# Side-chain changes in a nanobody against an Agaricomycetes protein

The target was a carboxymuconolactone decarboxylase-like domain-containing protein from Agaricomycetes.

Target sequence: MPNSSSNEAAHKELYDAGIVMRRKVMGDAYVDNQLKQGVSDFMKPMQDLATEAAWGTIWTRPGLELKQRSLIVIALLASQGKEAELAGHIRGAVNNGATEIEIRETLLQTATYSGMPTGMVSFRVGDATIKKLKEEGKLP

Starting nanobody, numbered sequentially along the chain: QLQLVESGGGLVQAGGSMRLSCAASGSIEIYYEGWHRQAPGKQRELVAAIIDRSTYYDDSVKGRFTISRDNTKNTVYLQMNSLKVEDTAVYYCARLATSPGRRFYWGQGTQVTVSS

Predicted complex (target, then binder):
Amino acid sequence: MPNSSSNEAAHKELYDAGIVMRRKVMGDAYVDNQLKQGVSDFMKPMQDLATEAAWGTIWTRPGLELKQRSLIVIALLASQGKEAELAGHIRGAVNNGATEIEIRETLLQTATYSGMPTGMVSFRVGDATIKKLKEEGKLP
Amino acid sequence: QLQLVESGGGLVQAGGSMRLSCAASGSIEIYYEGWHRQAPGKQRELVAAIIDRSTYYDDSVKGRFTISRDNTKNTVYLQMNSLKVEDTAVYYCARLATSPGRRFYWGQGTQVTVSS
């Protein structure tokens, strides 16, 4: 049935597509942890915005494969020094089929354009995350 | 233009099974295919979806409903088993098309009624 309320219906459509994509890329456990932390009245608008705008609007677009989108996000988070988010999105990249080598090369590429201290921090996060993924059996 | 046509609804006794079909005419880039339902007096709710090859199910239907796609027929199915009275609703299929521009396409809906 067509939606009867323009803004509420549009946001619900984006949210429904976005939450499915978010869980596919980041994994159910990660999303559940984020949504518990975002349940407060204060956090809810931000969690809704992330799900709708990033996951529902951009990640659902054709033209880049999900792996390619994950590697771009890794580069951005590394360059901005967002360590917790970087670790989460490295895990998401592996869920999307990225290899340890592809992740390493992405971080190297990012380091040459964002500076050596940023590169070293991103590598320490990457190294720790890759080790955990190997222990979990998600990487060879 | 993408057009979606649902079929397969009807009356079924609790505990029974039913298969809904959603045939699409026209082909555009899609990353989301889903089934939603709307019970009388309630808001439309997402039931199950496919993004790429991954599936999603609402907790209320996990283990009972299965979404699948037949690419040769451009058709998405919802297999509904162990039906409950609470599953009674109009079921709509939806696809998110991202070209030309972002738009959800909806079918006309098919009524599923589960009697006790």

All structures and binding outcomes here were predicted by computer, and none was measured.

## Step 1: Y31H and R102N

In the starting binder, the first template, Y31 rested against target R61 and P62. Binder R102 lay along target T57 and hydrogen-bonded to T60 and the backbone of G56 and T57. Y31H with R102N likely made a looser binder than the template. The variant could not be placed reliably on the target, so its contacts were unknown.

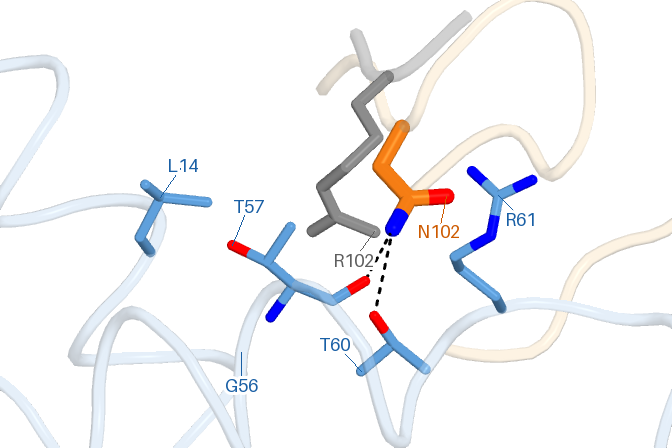
R102N near target G56, T57, T60 and R61, with the old side chain gray, the new one orange and target residues blue. Throughout, dashed lines are the polar contacts of just the one model drawn; the description keeps to bonds found in a majority of the models.

## Step 2: D52W and R102S

D52W replaced an aspartate touching target K24, while R102S shortened the hydrogen-bonding arginine. The variant's predicted affinity came out behind the template's. No dependable pose emerged to show which change was responsible.

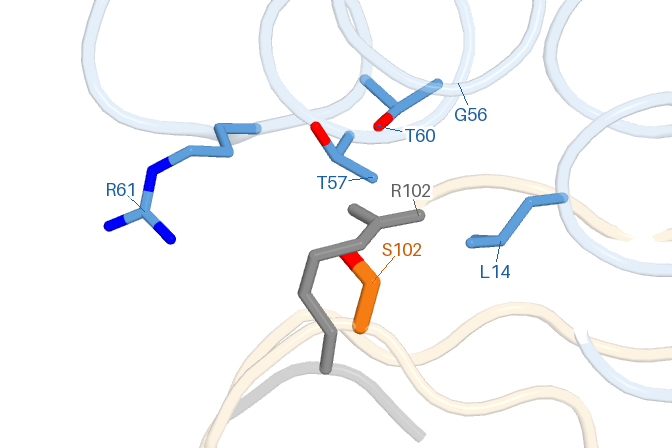
R102S beside target G56, T57, T60 and R61.

## Step 3: D52W and F104H

D52W, next to target K24, was now paired with F104H, where the phenylalanine had covered target E13 and A17. The variant was expected to bind more weakly than the template. Its placement was uncertain, leaving no contacts to explain the loss.

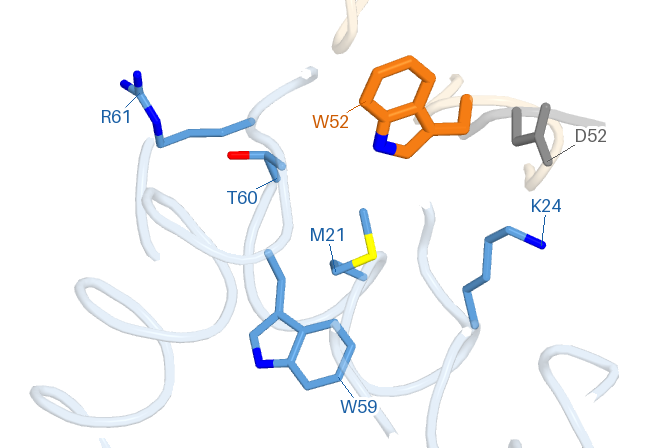
D52W with target M21, K24, W59, T60 and R61.

## Step 4: T98I and R102P

Binder T98 touched target P62, near R102's hydrogen-bond partners. With T98I and R102P, the binder was computed to hold the target less strongly than the template did. There was no trustworthy pose, though proline restricts the backbone and may have distorted CDR3.

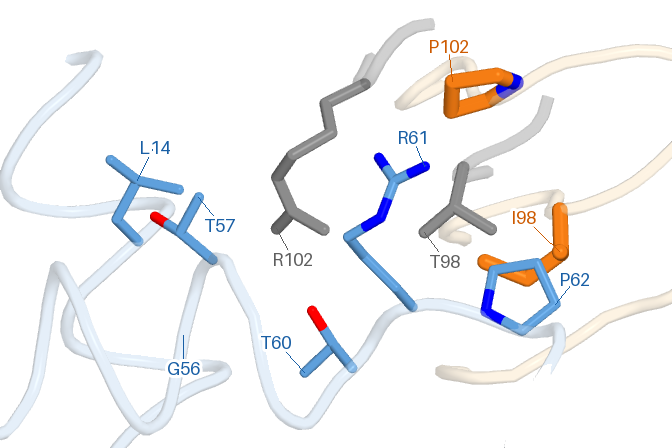
R102P and T98I laid onto the earlier design's pose, near target T57, T60, R61 and P62.

## Step 5: Y31L and R102G

Y31L removed the ring lying against target R61 and P62, and R102G removed the side chain reaching G56, T57 and T60. Together they decreased predicted affinity, so the starting design remained the template. The binding geometry was again unresolved, and neither change could be blamed alone.

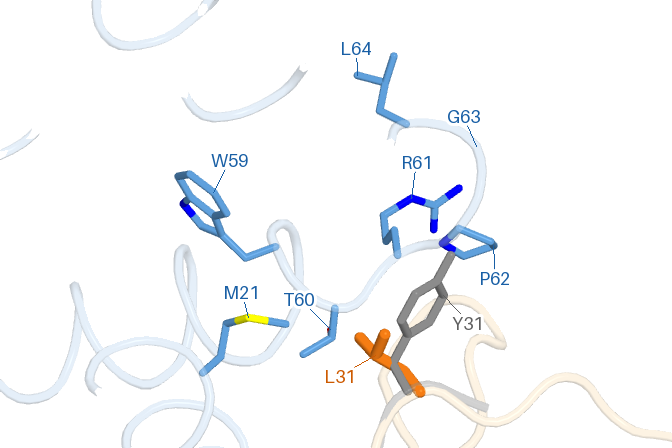
Y31L among target M21, W59, T60, R61 and P62.

## Step 6: Y32I and I51L

Binder Y32 sat on target A17, and binder I51 on V20, M21 and K24, all helical residues. Y32I with I51L was predicted to make a far tighter binder, which became the template.

I32 reached target V20 as well as A17, while L51 kept the isoleucine's partners. Binder Y31 left target P62 and met M21. A compact aliphatic pair probably fitted this hydrophobic patch better, although the step did not separate their contributions.

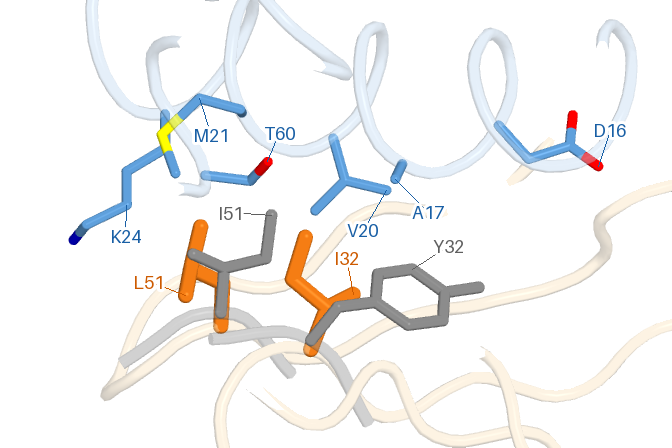
I51L and Y32I with target A17, V20, M21 and K24.

## Step 7: Y31L

In the new template, Y31 touched target M21 and T60 and hydrogen-bonded to the W59 backbone. The modelled affinity of the Y31L variant came out ahead, and the change was carried forward.

L31 retained only T60, so the contacts did not explain the gain. The same change had been part of a losing pair in step 5, which suggested that R102G or the earlier background mattered there.

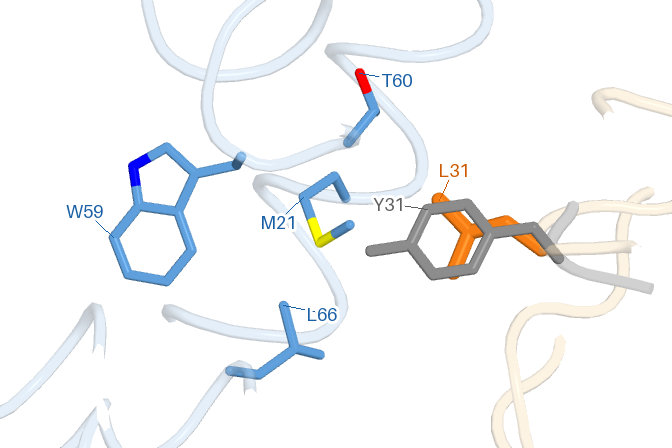
Y31L near target M21, W59, T60 and L66.

## Step 8: L51Y

Binder L51 nestled against target V20, M21 and K24. The L51Y variant was expected to show far weaker binding than the template and was dropped.

Y51 touched only K24, and the pose shifted: binder L31 lost target T60, I32 traded A17 for K24, and L46 replaced Y56 on V20. The aromatic ring was probably too bulky for the space that leucine had filled.

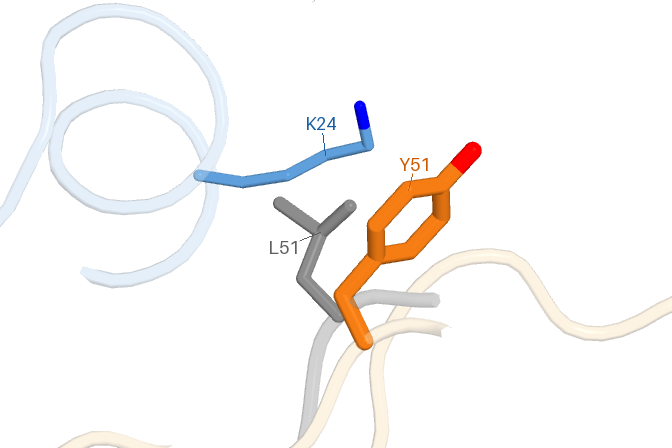
L51Y beside target K24, with the old binder laid onto the new pose.

## Step 9: R53D and T98N

Binder R53 had no consistent partner, and T98 leaned on target P62. With R53D and T98N, the variant was computed to bind more strongly and became the template.

D53 formed a salt bridge with target K24, while N98 only grazed T60 and P62. Binder P100 gained contact with target P62, and R102 with R61. Swapping a positive charge for a negative one near a lysine plausibly helped, but so might the altered CDR3 packing.

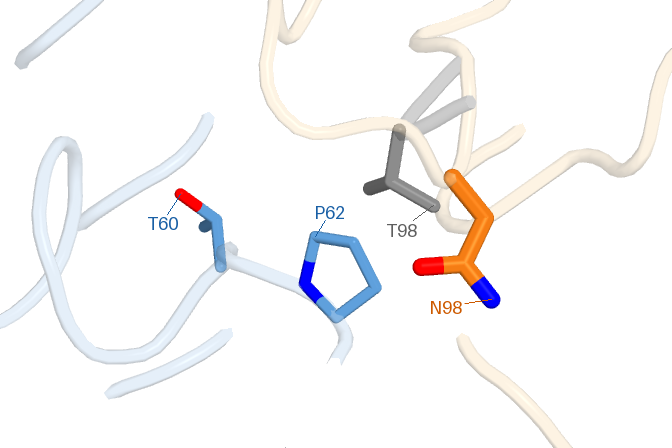
T98N next to target T60 and P62.

## Step 10: I32R and F104L

Binder I32 covered target A17 and V20, and F104 covered E13 and A17. I32R with F104L sharply decreased predicted affinity, and the template stayed.

R32 kept V20 and L104 kept E13, but neither held A17. Binder H36 also lost target D16, and L96 lost T60, although D52 gained a salt bridge to K24. Uncovering A17 while bringing a charge onto a nonpolar patch was the likely cost.

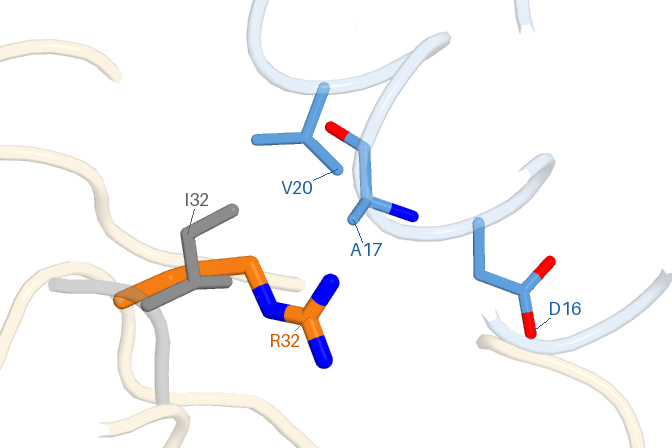
I32R with target D16, A17 and V20.

## Step 11: L51W and R102K

Binder L51 lay on target V20, M21 and K24. R102 hydrogen-bonded to the target's T57 backbone and touched T57, T60 and the like-charged R61. L51W with R102K likely made a far looser binder than the template.

W51 exchanged M21 for R23, and K102 found no lasting partner. The binder shifted, with I32 leaving target A17 and L31 leaving T60. The resemblance to step 8 pointed to aromatic bulk at position 51.

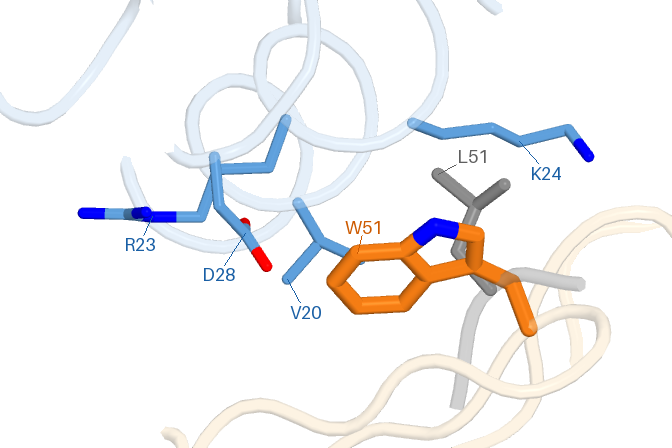
L51W near target V20, R23, K24 and D28, with the old binder laid onto the new pose.

## Step 12: L51S and D52T

L51S shrank the side chain facing target V20, M21 and K24, while D52T replaced one that merely brushed K24. Predicted affinity came out far behind the template's. No reliable pose was found, but serine was perhaps too small and polar to cover the patch.

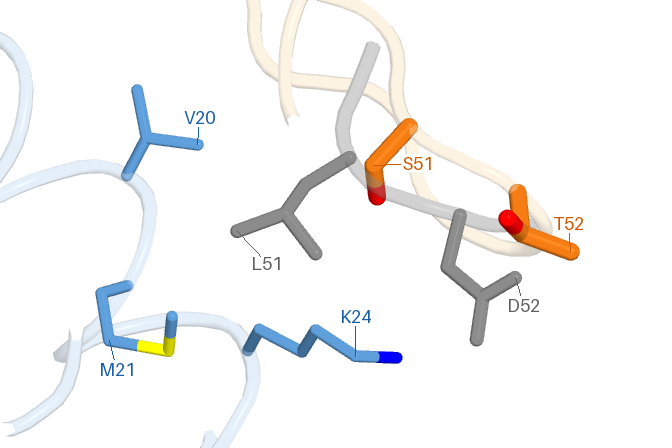
L51S and D52T laid onto the earlier design's pose, with target V20, M21 and K24.

## Step 13: L51I and R102K

L51I restored isoleucine opposite target V20, M21 and K24, and R102K replaced the arginine along T57, T60 and R61. Binding was expected to be about on par with the template, which was retained.

I51 kept the leucine's partners, while K102 had no stable contact. Binder D53 lost its salt bridge, and F104 picked up target L14. Unless opposing effects cancelled, neither that bridge nor R102's contacts were essential here, and tryptophan was the likelier culprit in step 11.

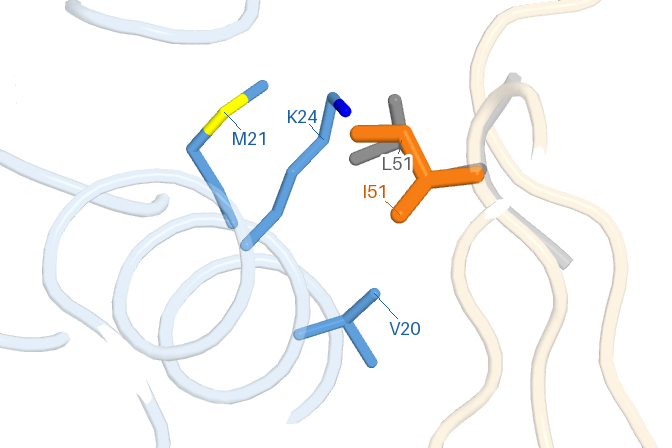
L51I with target V20, M21 and K24.

## Step 14: I32L and L51E

Binder I32 and L51 together spanned target A17, V20, M21 and K24. The variant with I32L and L51E was modelled as binding far less strongly than the template. It could not be positioned with confidence. Burying glutamate against V20 and M21 may have outweighed any attraction to K24, though I32L could also have contributed.

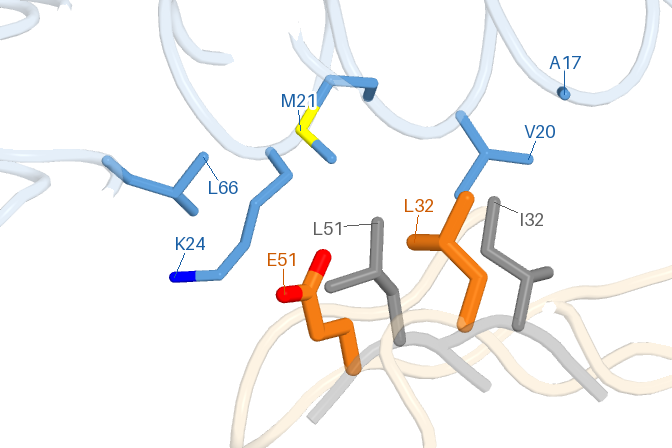
L51E and I32L laid onto the earlier design's pose, near target A17, V20, M21 and K24.

## Step 15: D52Q and L96Q

Binder D52 skimmed target K24, and L96 rested on T60. D52Q with L96Q left predicted affinity essentially unaltered, so the template stood.

Q52 lay against K24 and hydrogen-bonded to it, Q96 made only glancing contact with A17 and T60, and binder Y92 met target P2. A gain may have offset a loss, or both positions may simply have been tolerant.

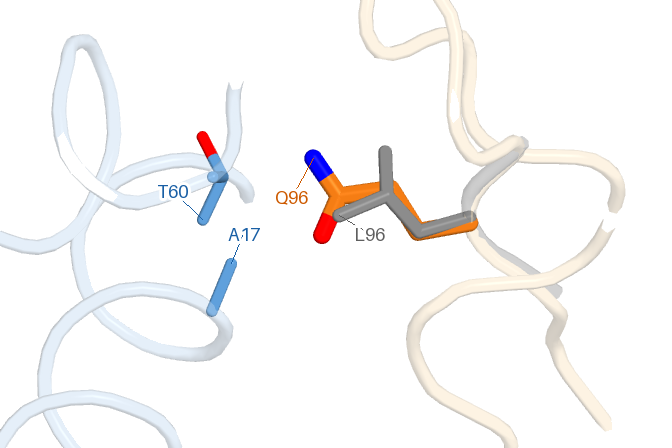
L96Q beside target A17 and T60.

## The final design and what the predictions favored

The best design came from step 9 and carried Y31L, Y32I, I51L, R53D and T98N. It had a confidently modelled interface and was predicted to bind far better than the start.

Final sequence: QLQLVESGGGLVQAGGSMRLSCAASGSIEILIEGWHRQAPGKQRELVAAILDDSTYYDDSVKGRFTISRDNTKNTVYLQMNSLKVEDTAVYYCARLANSPGRRFYWGQGTQVTVSS

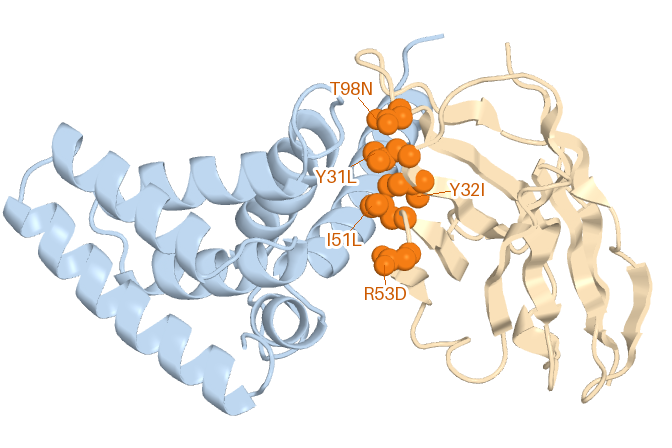
The whole final complex, with the target pale blue, the binder pale orange and side chains that differ from the start as orange spheres.

Above all, the predictions favored medium-sized aliphatic side chains against the target's A17, V20 and M21 patch: isoleucine at binder position 32, and leucine or isoleucine at 51. Around them, binder F104 and W106 covered target E13, H36 and L46 met D16, and Y56 lay on V20 and R23. Of these supporting residues, only F104 was varied.

At the edges, leucine was preferred to tyrosine at binder position 31, facing target T60. Aspartate at 53, opposite target K24, was favored together with asparagine at 98. Arginine or lysine appeared acceptable at 102, and glutamines at 52 and 96 were tolerated as a pair.

The clearest thing to avoid was an aromatic ring at binder position 51. Paired changes also argued, less directly, against serine or glutamate there, arginine at 32, tryptophan at 52, replacing F104, and small uncharged residues at 102.